Biochemist: Our starting design is an 84-residue helical minibinder against a DUF3892 domain-containing protein from Pseudomonas.

Target: MAIYSVTAARHDKDGKLIAIQGQETHGYVANTLPQVSAELRDFSVAEVLGLIEGGDKFHLVFRLSGAPVGTALIIPDGNGSLTEEQCMPGRRIADLPLF

Starting binder: SNRESNILNAIAFLQGISVKDMVKLRKEAVPILNQYKEDLKEEPEVAKTIQELIVLVKKAETKKDLKRIEKNKQKLISVLKKLQ

In silico complex, binder last:
């Protein structure tokens, strides 16, 4: 089981989510987020759905004054795309920076 | 697991934001703290300590208040680290 922190999203010209960008979360080093031993990786929506089905977890991560905010689990929406299990207003997949 | 990820993310948030910024940006920080409280509600000591922090942040006006928040933030970090 891998855990990924998701920090960016990509949409097509019609606004449909097509990819997310993130990195595998490893253990802490010196009270910070995991060291950058895991490169940022692009995931298609289909790839994320397959990895979630395989037991992997994807969390939204935003920045507030430089601090990471991991507040919501990304889950299948039941229609071939992704949504959030629980999220605050303004902290949804659609609110992620674009890449 | 969700529990471990929630603990790690909460610690990272608390360590990454200054008390000044937490108060300055309380309209955004308080909802984040409420989300962590809900995510970790099965840990009553954590949920209680997060709620205490939320109250202090909402009411903060003075430098003495900032010192109270710092103390409470460090207590919360300590409680979270014990669960790891």
């Amino acid at each position: 089981m891998a855990i990924y922190s998701v920090t960016a999203a990509r949409h097509d010209k019609d606004g449909k989510l097509i990819a997310i960008q993130g990195q595998e979360t490893h253990g802490y080093v010196a009270n910070t987020l995991p060291q950058v031993s895991a490169e940022l990786r692009d995931f298609s929506v289909a790839e994320v759905l397959g990895l979630i089905e395989g037991g992997d977890k994807f969390h939204l991560v935003f920045r507030l004054s430089g601090a990471p905010v991991g507040t919501a689990l990304i889950i299948p929406d039941g229609n071939g795309s992704l949504t959030e299990e629980q999220c605050m207003p303004g902290r949804r997949i659609a609110d992620l920076p674009l890449f | 697991s969700n529990r471990e990820s929630n603990i790690l993310n909460a610690i990272a948030f608390l360590q990454g934001i200054s008390v000044k910024d937490m108060v300055k940006l309380r309209k955004e920080a308080v909802p984040i703290l409420n989300q962590y409280k809900e995510d970790l509600k099965e840990e009553p000591e954590v949920a209680k300590t997060i709620q205490e922090l939320i109250v202090l942040v909402k009411k903060a006006e003075t430098k003495k208040d900032l010192k109270r928040i710092e103390k409470n933030k460090q207590k919360l970090i300590s409680v979270l680290k014990k669960l790891q």

How does it sit?

Structural biologist: Every structure and outcome here is computed, with no experimental check. The binder's first helix lies against target Tyr28, His59 and the stretch from Leu64 to Gly70. Its second helix covers target Leu64, Val69 and Met88, and binder Tyr36 hydrogen-bonds to the backbone of target Gly70.

Biochemist: Binder Gln35, in the second helix, rests on target Met88. What is the net effect of Q35Y?

Structural biologist: A large loss in predicted binding. The candidate has no reliable placement on the target, so there are no contacts to explain why.

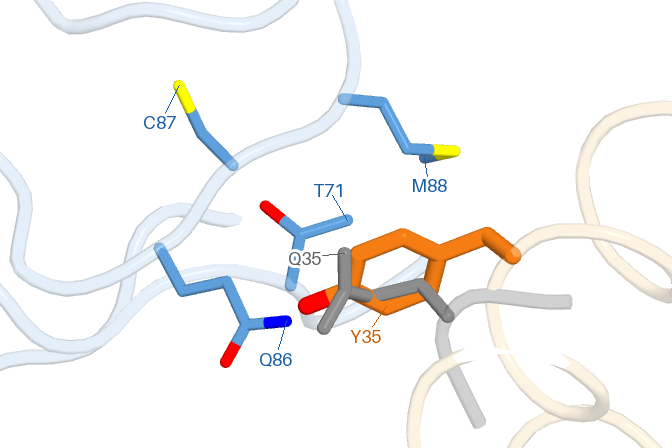
Q35Y near target Thr71, Gln86, Cys87 and Met88, with the old side chain gray, the new one orange and target residues blue. These views use one predicted model apiece and draw its polar contacts as dashes; the text counts only contacts that most of the models share.

Biochemist: Binder Asn6, in the first helix, has no consistent target contact. True or false: N6S would outperform the starting design.

Structural biologist: False, they tie in the predictions. Ser6 hydrogen-bonds to target Gln86, apparently to little benefit.

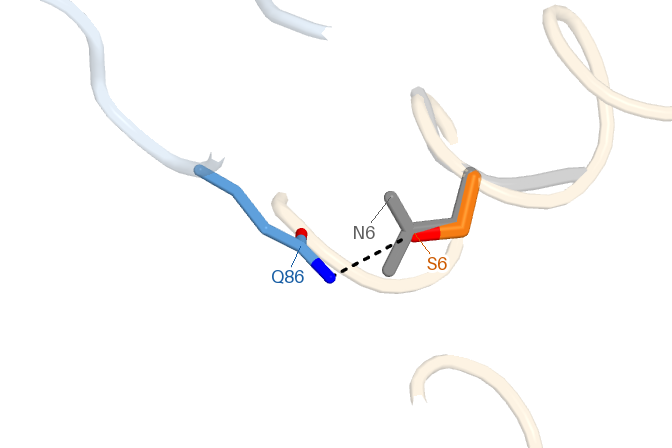
N6S beside target Gln86, with the old binder overlaid on the new pose.

Biochemist: Binder Leu25, in the second helix, leans on target Leu64. Is L25E tolerated without loss of affinity?

Structural biologist: Yes, and predicted affinity even improves, making this the incumbent, the design we build on. Glu25 still meets Leu64, while binder Asp21 loses its hydrogen bond to target Ser65. Glutamate may suit a partly exposed site, its methylenes touching leucine and its charge facing water.

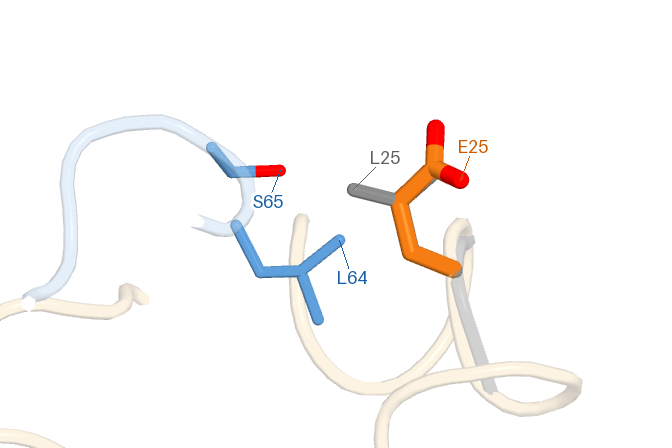
L25E beside target Leu64 and Ser65, with the old binder overlaid on the new pose.

Biochemist: Binder Asp21 still touches target Ser65. What does lengthening it with D21E do?

Structural biologist: It has no net effect on predicted binding. Glu21 offers Ser65 the same contact and charge, and Asp21 stays.

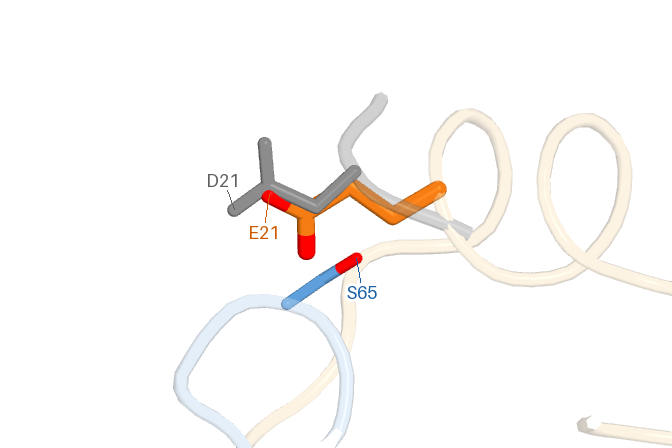
D21E beside target Ser65.

Biochemist: Binder Leu8, in the first helix, now contacts target Ala30. True or false: L8F would beat the incumbent.

Structural biologist: False, a tie is predicted. Phe8 lies against target Tyr28, perhaps trading one nonpolar contact for a comparable one.

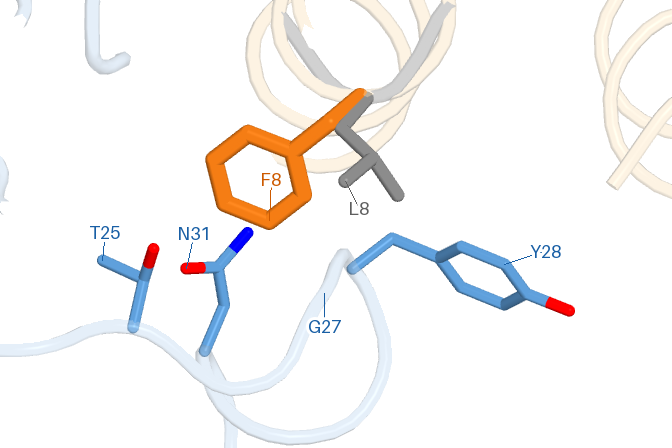
L8F near target Thr25, Gly27, Tyr28 and Asn31, with the old binder overlaid on the new pose.

Biochemist: Binder Asn6 and Pro31 have no steady partners in the incumbent, and Gln35 touches target Met88. Are N6W, P31Q and Q35Y tolerated together?

Structural biologist: Yes, computed affinity rises, and all three carry forward. Tyr35 sits against target Gln86 and Met88 and hydrogen-bonds to the Gln86 backbone, while Trp6 and Gln31 make no consistent contact. Since Q35Y alone does so badly in the starting design, its value seems to depend on context, and no single mutation earns the credit.

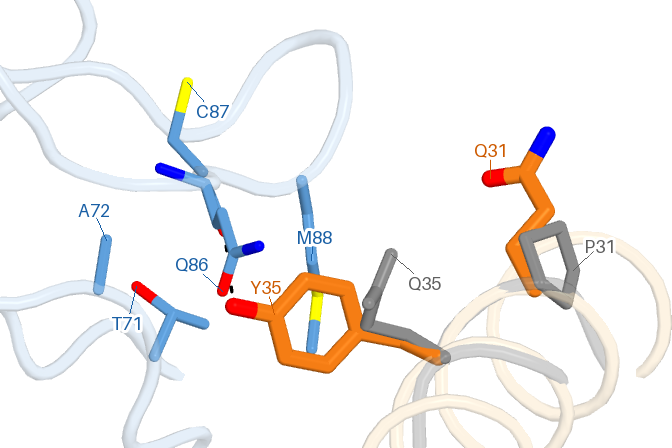
Q35Y and P31Q near target Thr71, Ala72 and Gln86 to Met88, with the old binder overlaid on the new pose.

Biochemist: Binder Asn9 hydrogen-bonds to the target's Gly70 backbone, Ile32 touches target Leu64, Val69, Met88 and Arg91, and Tyr35 sits as you describe. What is the net effect of N9S, I32L and Y35W?

Structural biologist: A loss in predicted binding. Ser9 keeps the bond, but Leu32 reaches only Val69 and Met88. Trp35 meets target Thr71 and Met88 without bonding to Gln86. Those losses may outweigh a new hydrogen bond from binder Asn2 to target Glu85.

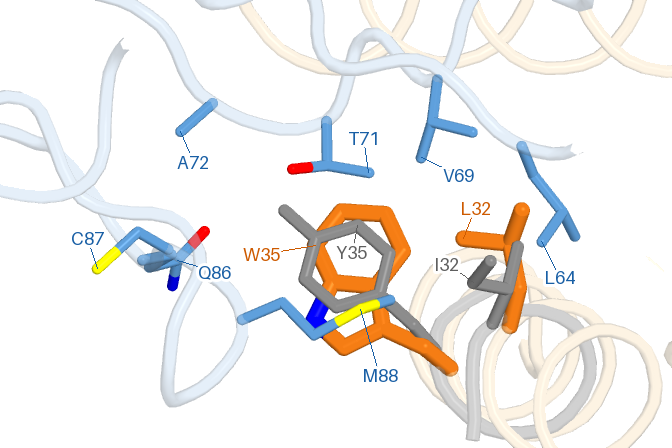
Y35W and I32L among target residues including Leu64, Val69, Thr71, Gln86 and Met88.

Biochemist: Binder Ser5 hydrogen-bonds to target His59, while Asn9 and Tyr35 hold the target's backbone. True or false: S5N, N9D and Y35D together would outperform the incumbent.

Structural biologist: False, the candidate is predicted to underperform. The binder shifts: Asn5 has no steady partner, Asp9 bonds to target Thr71, and Asp35 keeps only target Met88. Binder Tyr36 also loses its bond to target Gly70. Charged aspartate side chains cannot donate hydrogen bonds, which may contribute.

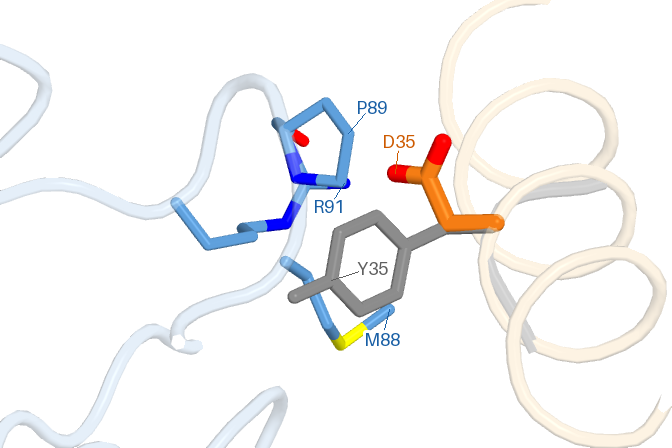
Y35D near target Met88, Pro89 and Arg91, with the old binder overlaid on the new pose.

Biochemist: Binder Glu4, in the first helix, touches target Tyr28, and Tyr36 has that Gly70 bond. Are E4S and Y36L tolerated?

Structural biologist: No, predicted affinity falls sharply, and no trustworthy pose emerges. Removing the tyrosine hydroxyl is a plausible cause, though E4S could share the blame.

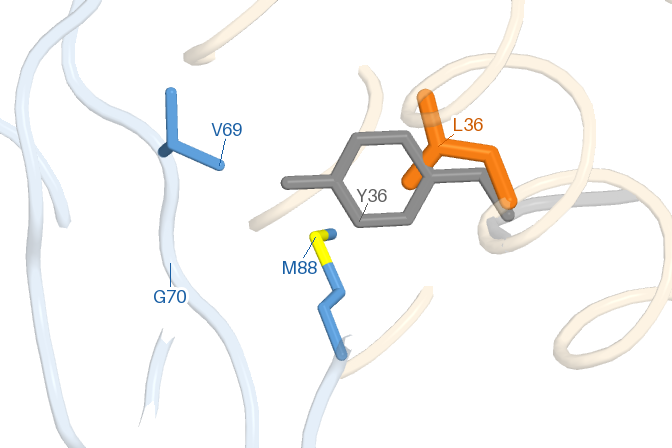
Y36L near target Val69, Gly70 and Met88, with the candidate overlaid on the earlier pose.

Biochemist: In the binder's second helix, Ala29 grazes target Leu64 and Asp39 has no regular contact. What is the net effect of A29I with D39I?

Structural biologist: A large gain in predicted binding, and a new incumbent. Ile29 presses on Leu64 and Ile39 on target Gln86. Binder Ser5 gains target Ile3 and Lys57, and Trp6 gains target His59, although some contacts go, including Asn9's bond to target Gly70. Added nonpolar bulk probably improves the fit, but the two contributions cannot be separated.

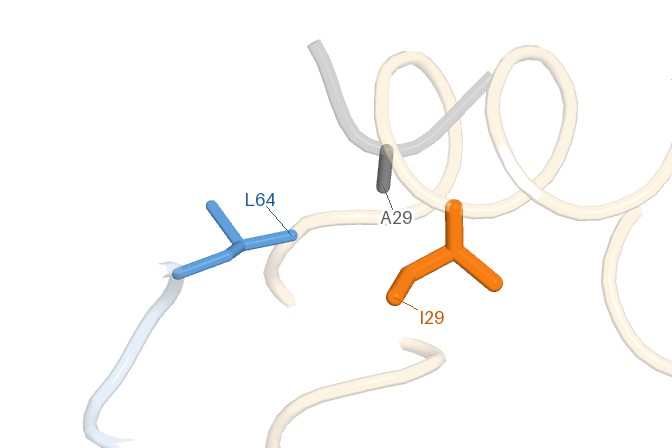
A29I beside target Leu64.

Biochemist: Binder Leu8 now nestles among target Ile3, Thr25, Gly27 and Tyr28. True or false: L8N would do better.

Structural biologist: False, weaker binding is expected. Asn8 hydrogen-bonds to the Gly27 backbone but gives up the packing, and binder Ser5 loses target Ile3 and Lys57. A small amide probably covers this patch poorly.

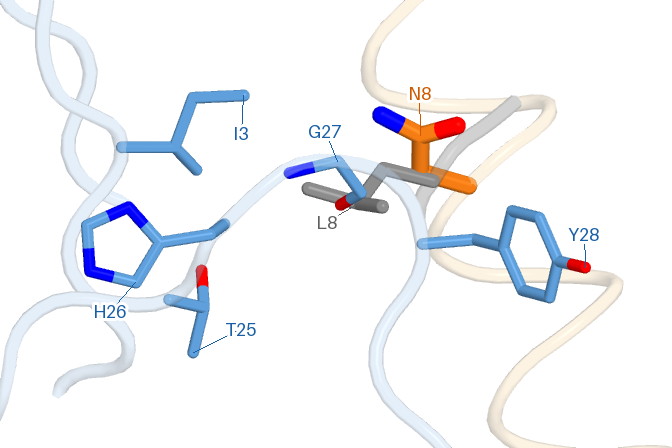
L8N near target Ile3 and Thr25 to Tyr28.

Biochemist: Binder Trp6 lies across target His59, Thr71 and Ala72. Is W6Y tolerated?

Structural biologist: No, modelled affinity drops. Tyr6 keeps His59 and bonds to the backbone of target Leu73, but leaves Thr71 and Ala72. Contacts elsewhere come and go, and the new hydrogen bonds seemingly cannot replace the broader ring.

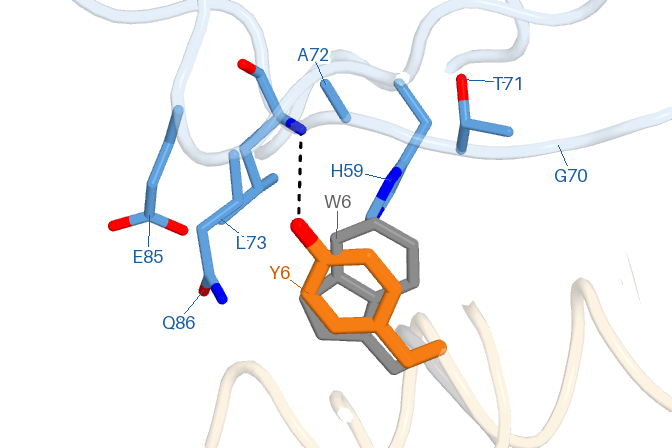
W6Y near target His59, Gly70 to Leu73, Glu85 and Gln86.

Biochemist: With binder Leu8 on target Ile3, Thr25, Gly27 and Tyr28, what is the net effect of L8F in this incumbent?

Structural biologist: Essentially none on predicted binding. Phe8 retains Ile3 and Thr25, and binder Glu4 settles against target Met1. Leucine appears to supply enough surface already.

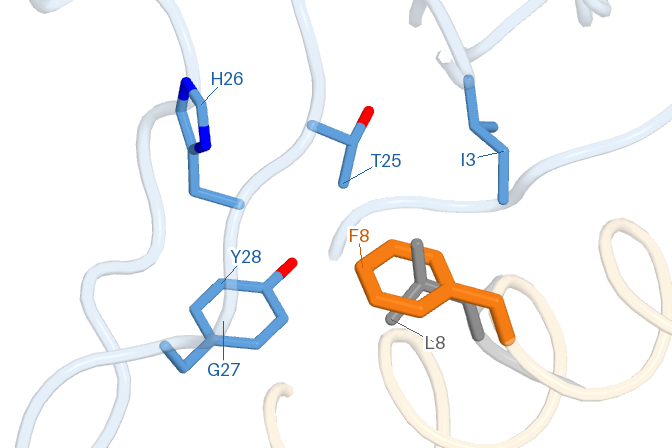
L8F near target Ile3 and Thr25 to Tyr28.

Biochemist: The incumbent's Glu4 only brushes target Met1. True or false: E4L would come out ahead.

Structural biologist: False, they are computed to be about level. Leu4 finds no stable partner. Binder Tyr35 gains a bond to the target's Ala72 backbone while Leu8 loses some packing, changes that may offset each other.

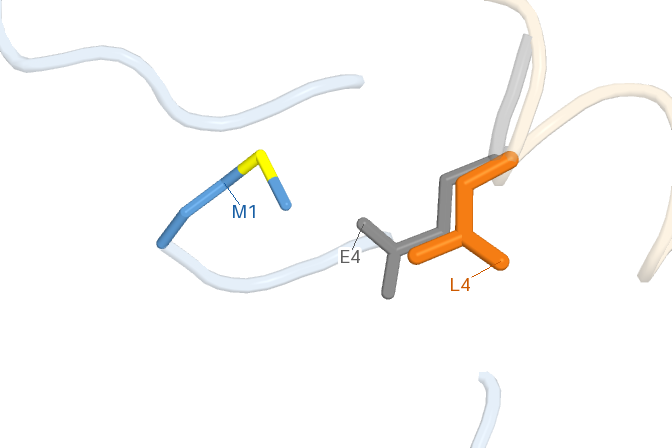
E4L beside target Met1.

Biochemist: Binder Leu8 occupies its patch around target Ile3, and Ala12, a turn along, just reaches target Pro68. Are L8H and A12D tolerated?

Structural biologist: Yes, with predicted affinity about unchanged, so the incumbent stays. His8 contacts target Ile3 and Thr25, suggesting that a polar ring can serve here. Asp12 merely skims target Gln35 and Pro68.

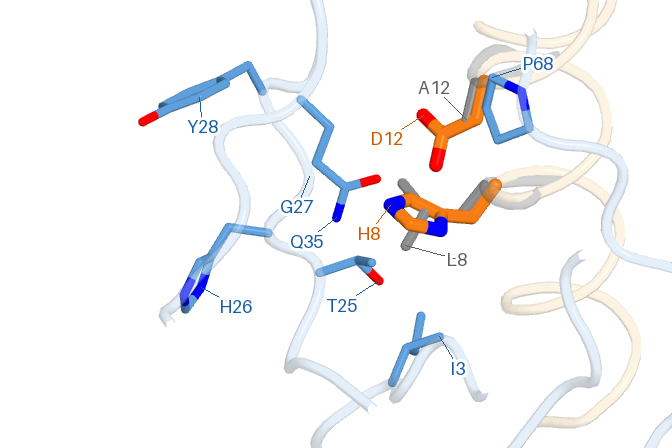
L8H and A12D near target Ile3, Thr25 to Tyr28, Gln35 and Pro68.

Biochemist: Binder Gln15, late in the first helix, lightly touches target Tyr28 and Val29. What is the net effect of Q15K?

Structural biologist: A gain in predicted binding, so it carries forward. Lys15 lies against Val29, plausibly through its long hydrocarbon stem. Binder Glu4, Leu8 and Ala12 pick up target Met1, His26 and Tyr28 respectively, while Asn9 loses a hydrogen bond to target His59.

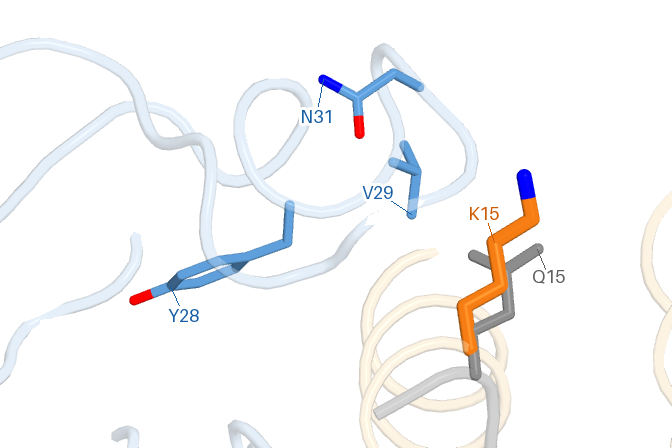
Q15K near target Tyr28, Val29 and Asn31.

Biochemist: Binder Tyr36 still bonds to the target's Gly70 backbone. True or false: Y36W would outperform the incumbent.

Structural biologist: False, it is predicted to bind less well. Trp36 keeps that bond, and binder Asn9 and Phe13 gain contacts, but Tyr35 loses a bond to the target's Thr71 backbone. The larger ring may disturb its neighbour.

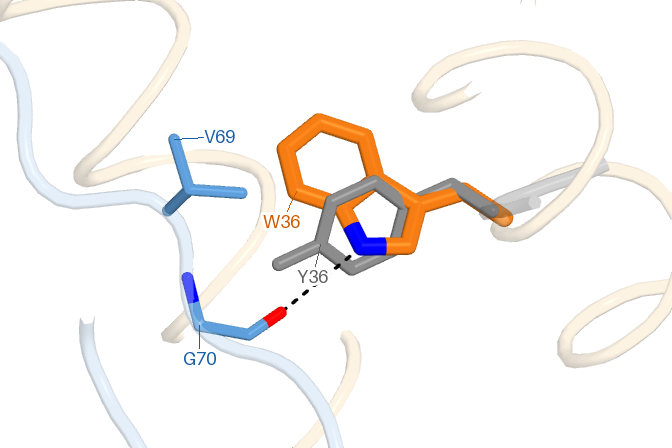
Y36W beside target Val69 and Gly70.

Biochemist: Which design is best overall?

Structural biologist: The one carrying N6W, Q15K, L25E, A29I, P31Q, Q35Y and D39I. It is predicted to bind far better than the start, with a confidently modelled interface.

Final binder: SNRESWILNAIAFLKGISVKDMVKERKEIVQILNYYKEILKEEPEVAKTIQELIVLVKKAETKKDLKRIEKNKQKLISVLKKLQ

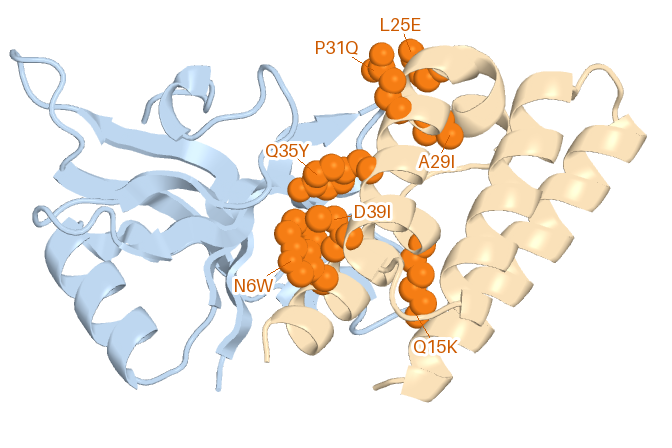
The final complex, with the target pale blue, the binder pale orange and side chains that differ from the start as orange spheres.

Biochemist: So what does this target want from a binder?

Structural biologist: On the binder's first helix, the predictions favor tryptophan over tyrosine at position 6, spanning target His59, Thr71 and Ala72, with binder Ser5 and Asn9 alongside. They favor leucine or a ring at 8, against target Ile3 and Thr25, and lysine at 15, against target Val29.

On the second helix, they favor glutamate at 25 and, as a pair, isoleucines at 29 and 39, against target Leu64 and Gln86. Binder Ile32 covers target Val69 and Met88. Tyrosines at 35 and 36 hydrogen-bond to the target's backbone, though Tyr35 is favored only in the company of other mutations.

They argue against asparagine at 8, tryptophan at 36, and the combinations that replace either tyrosine. Above all, avoid trading broad packing for an isolated hydrogen bond.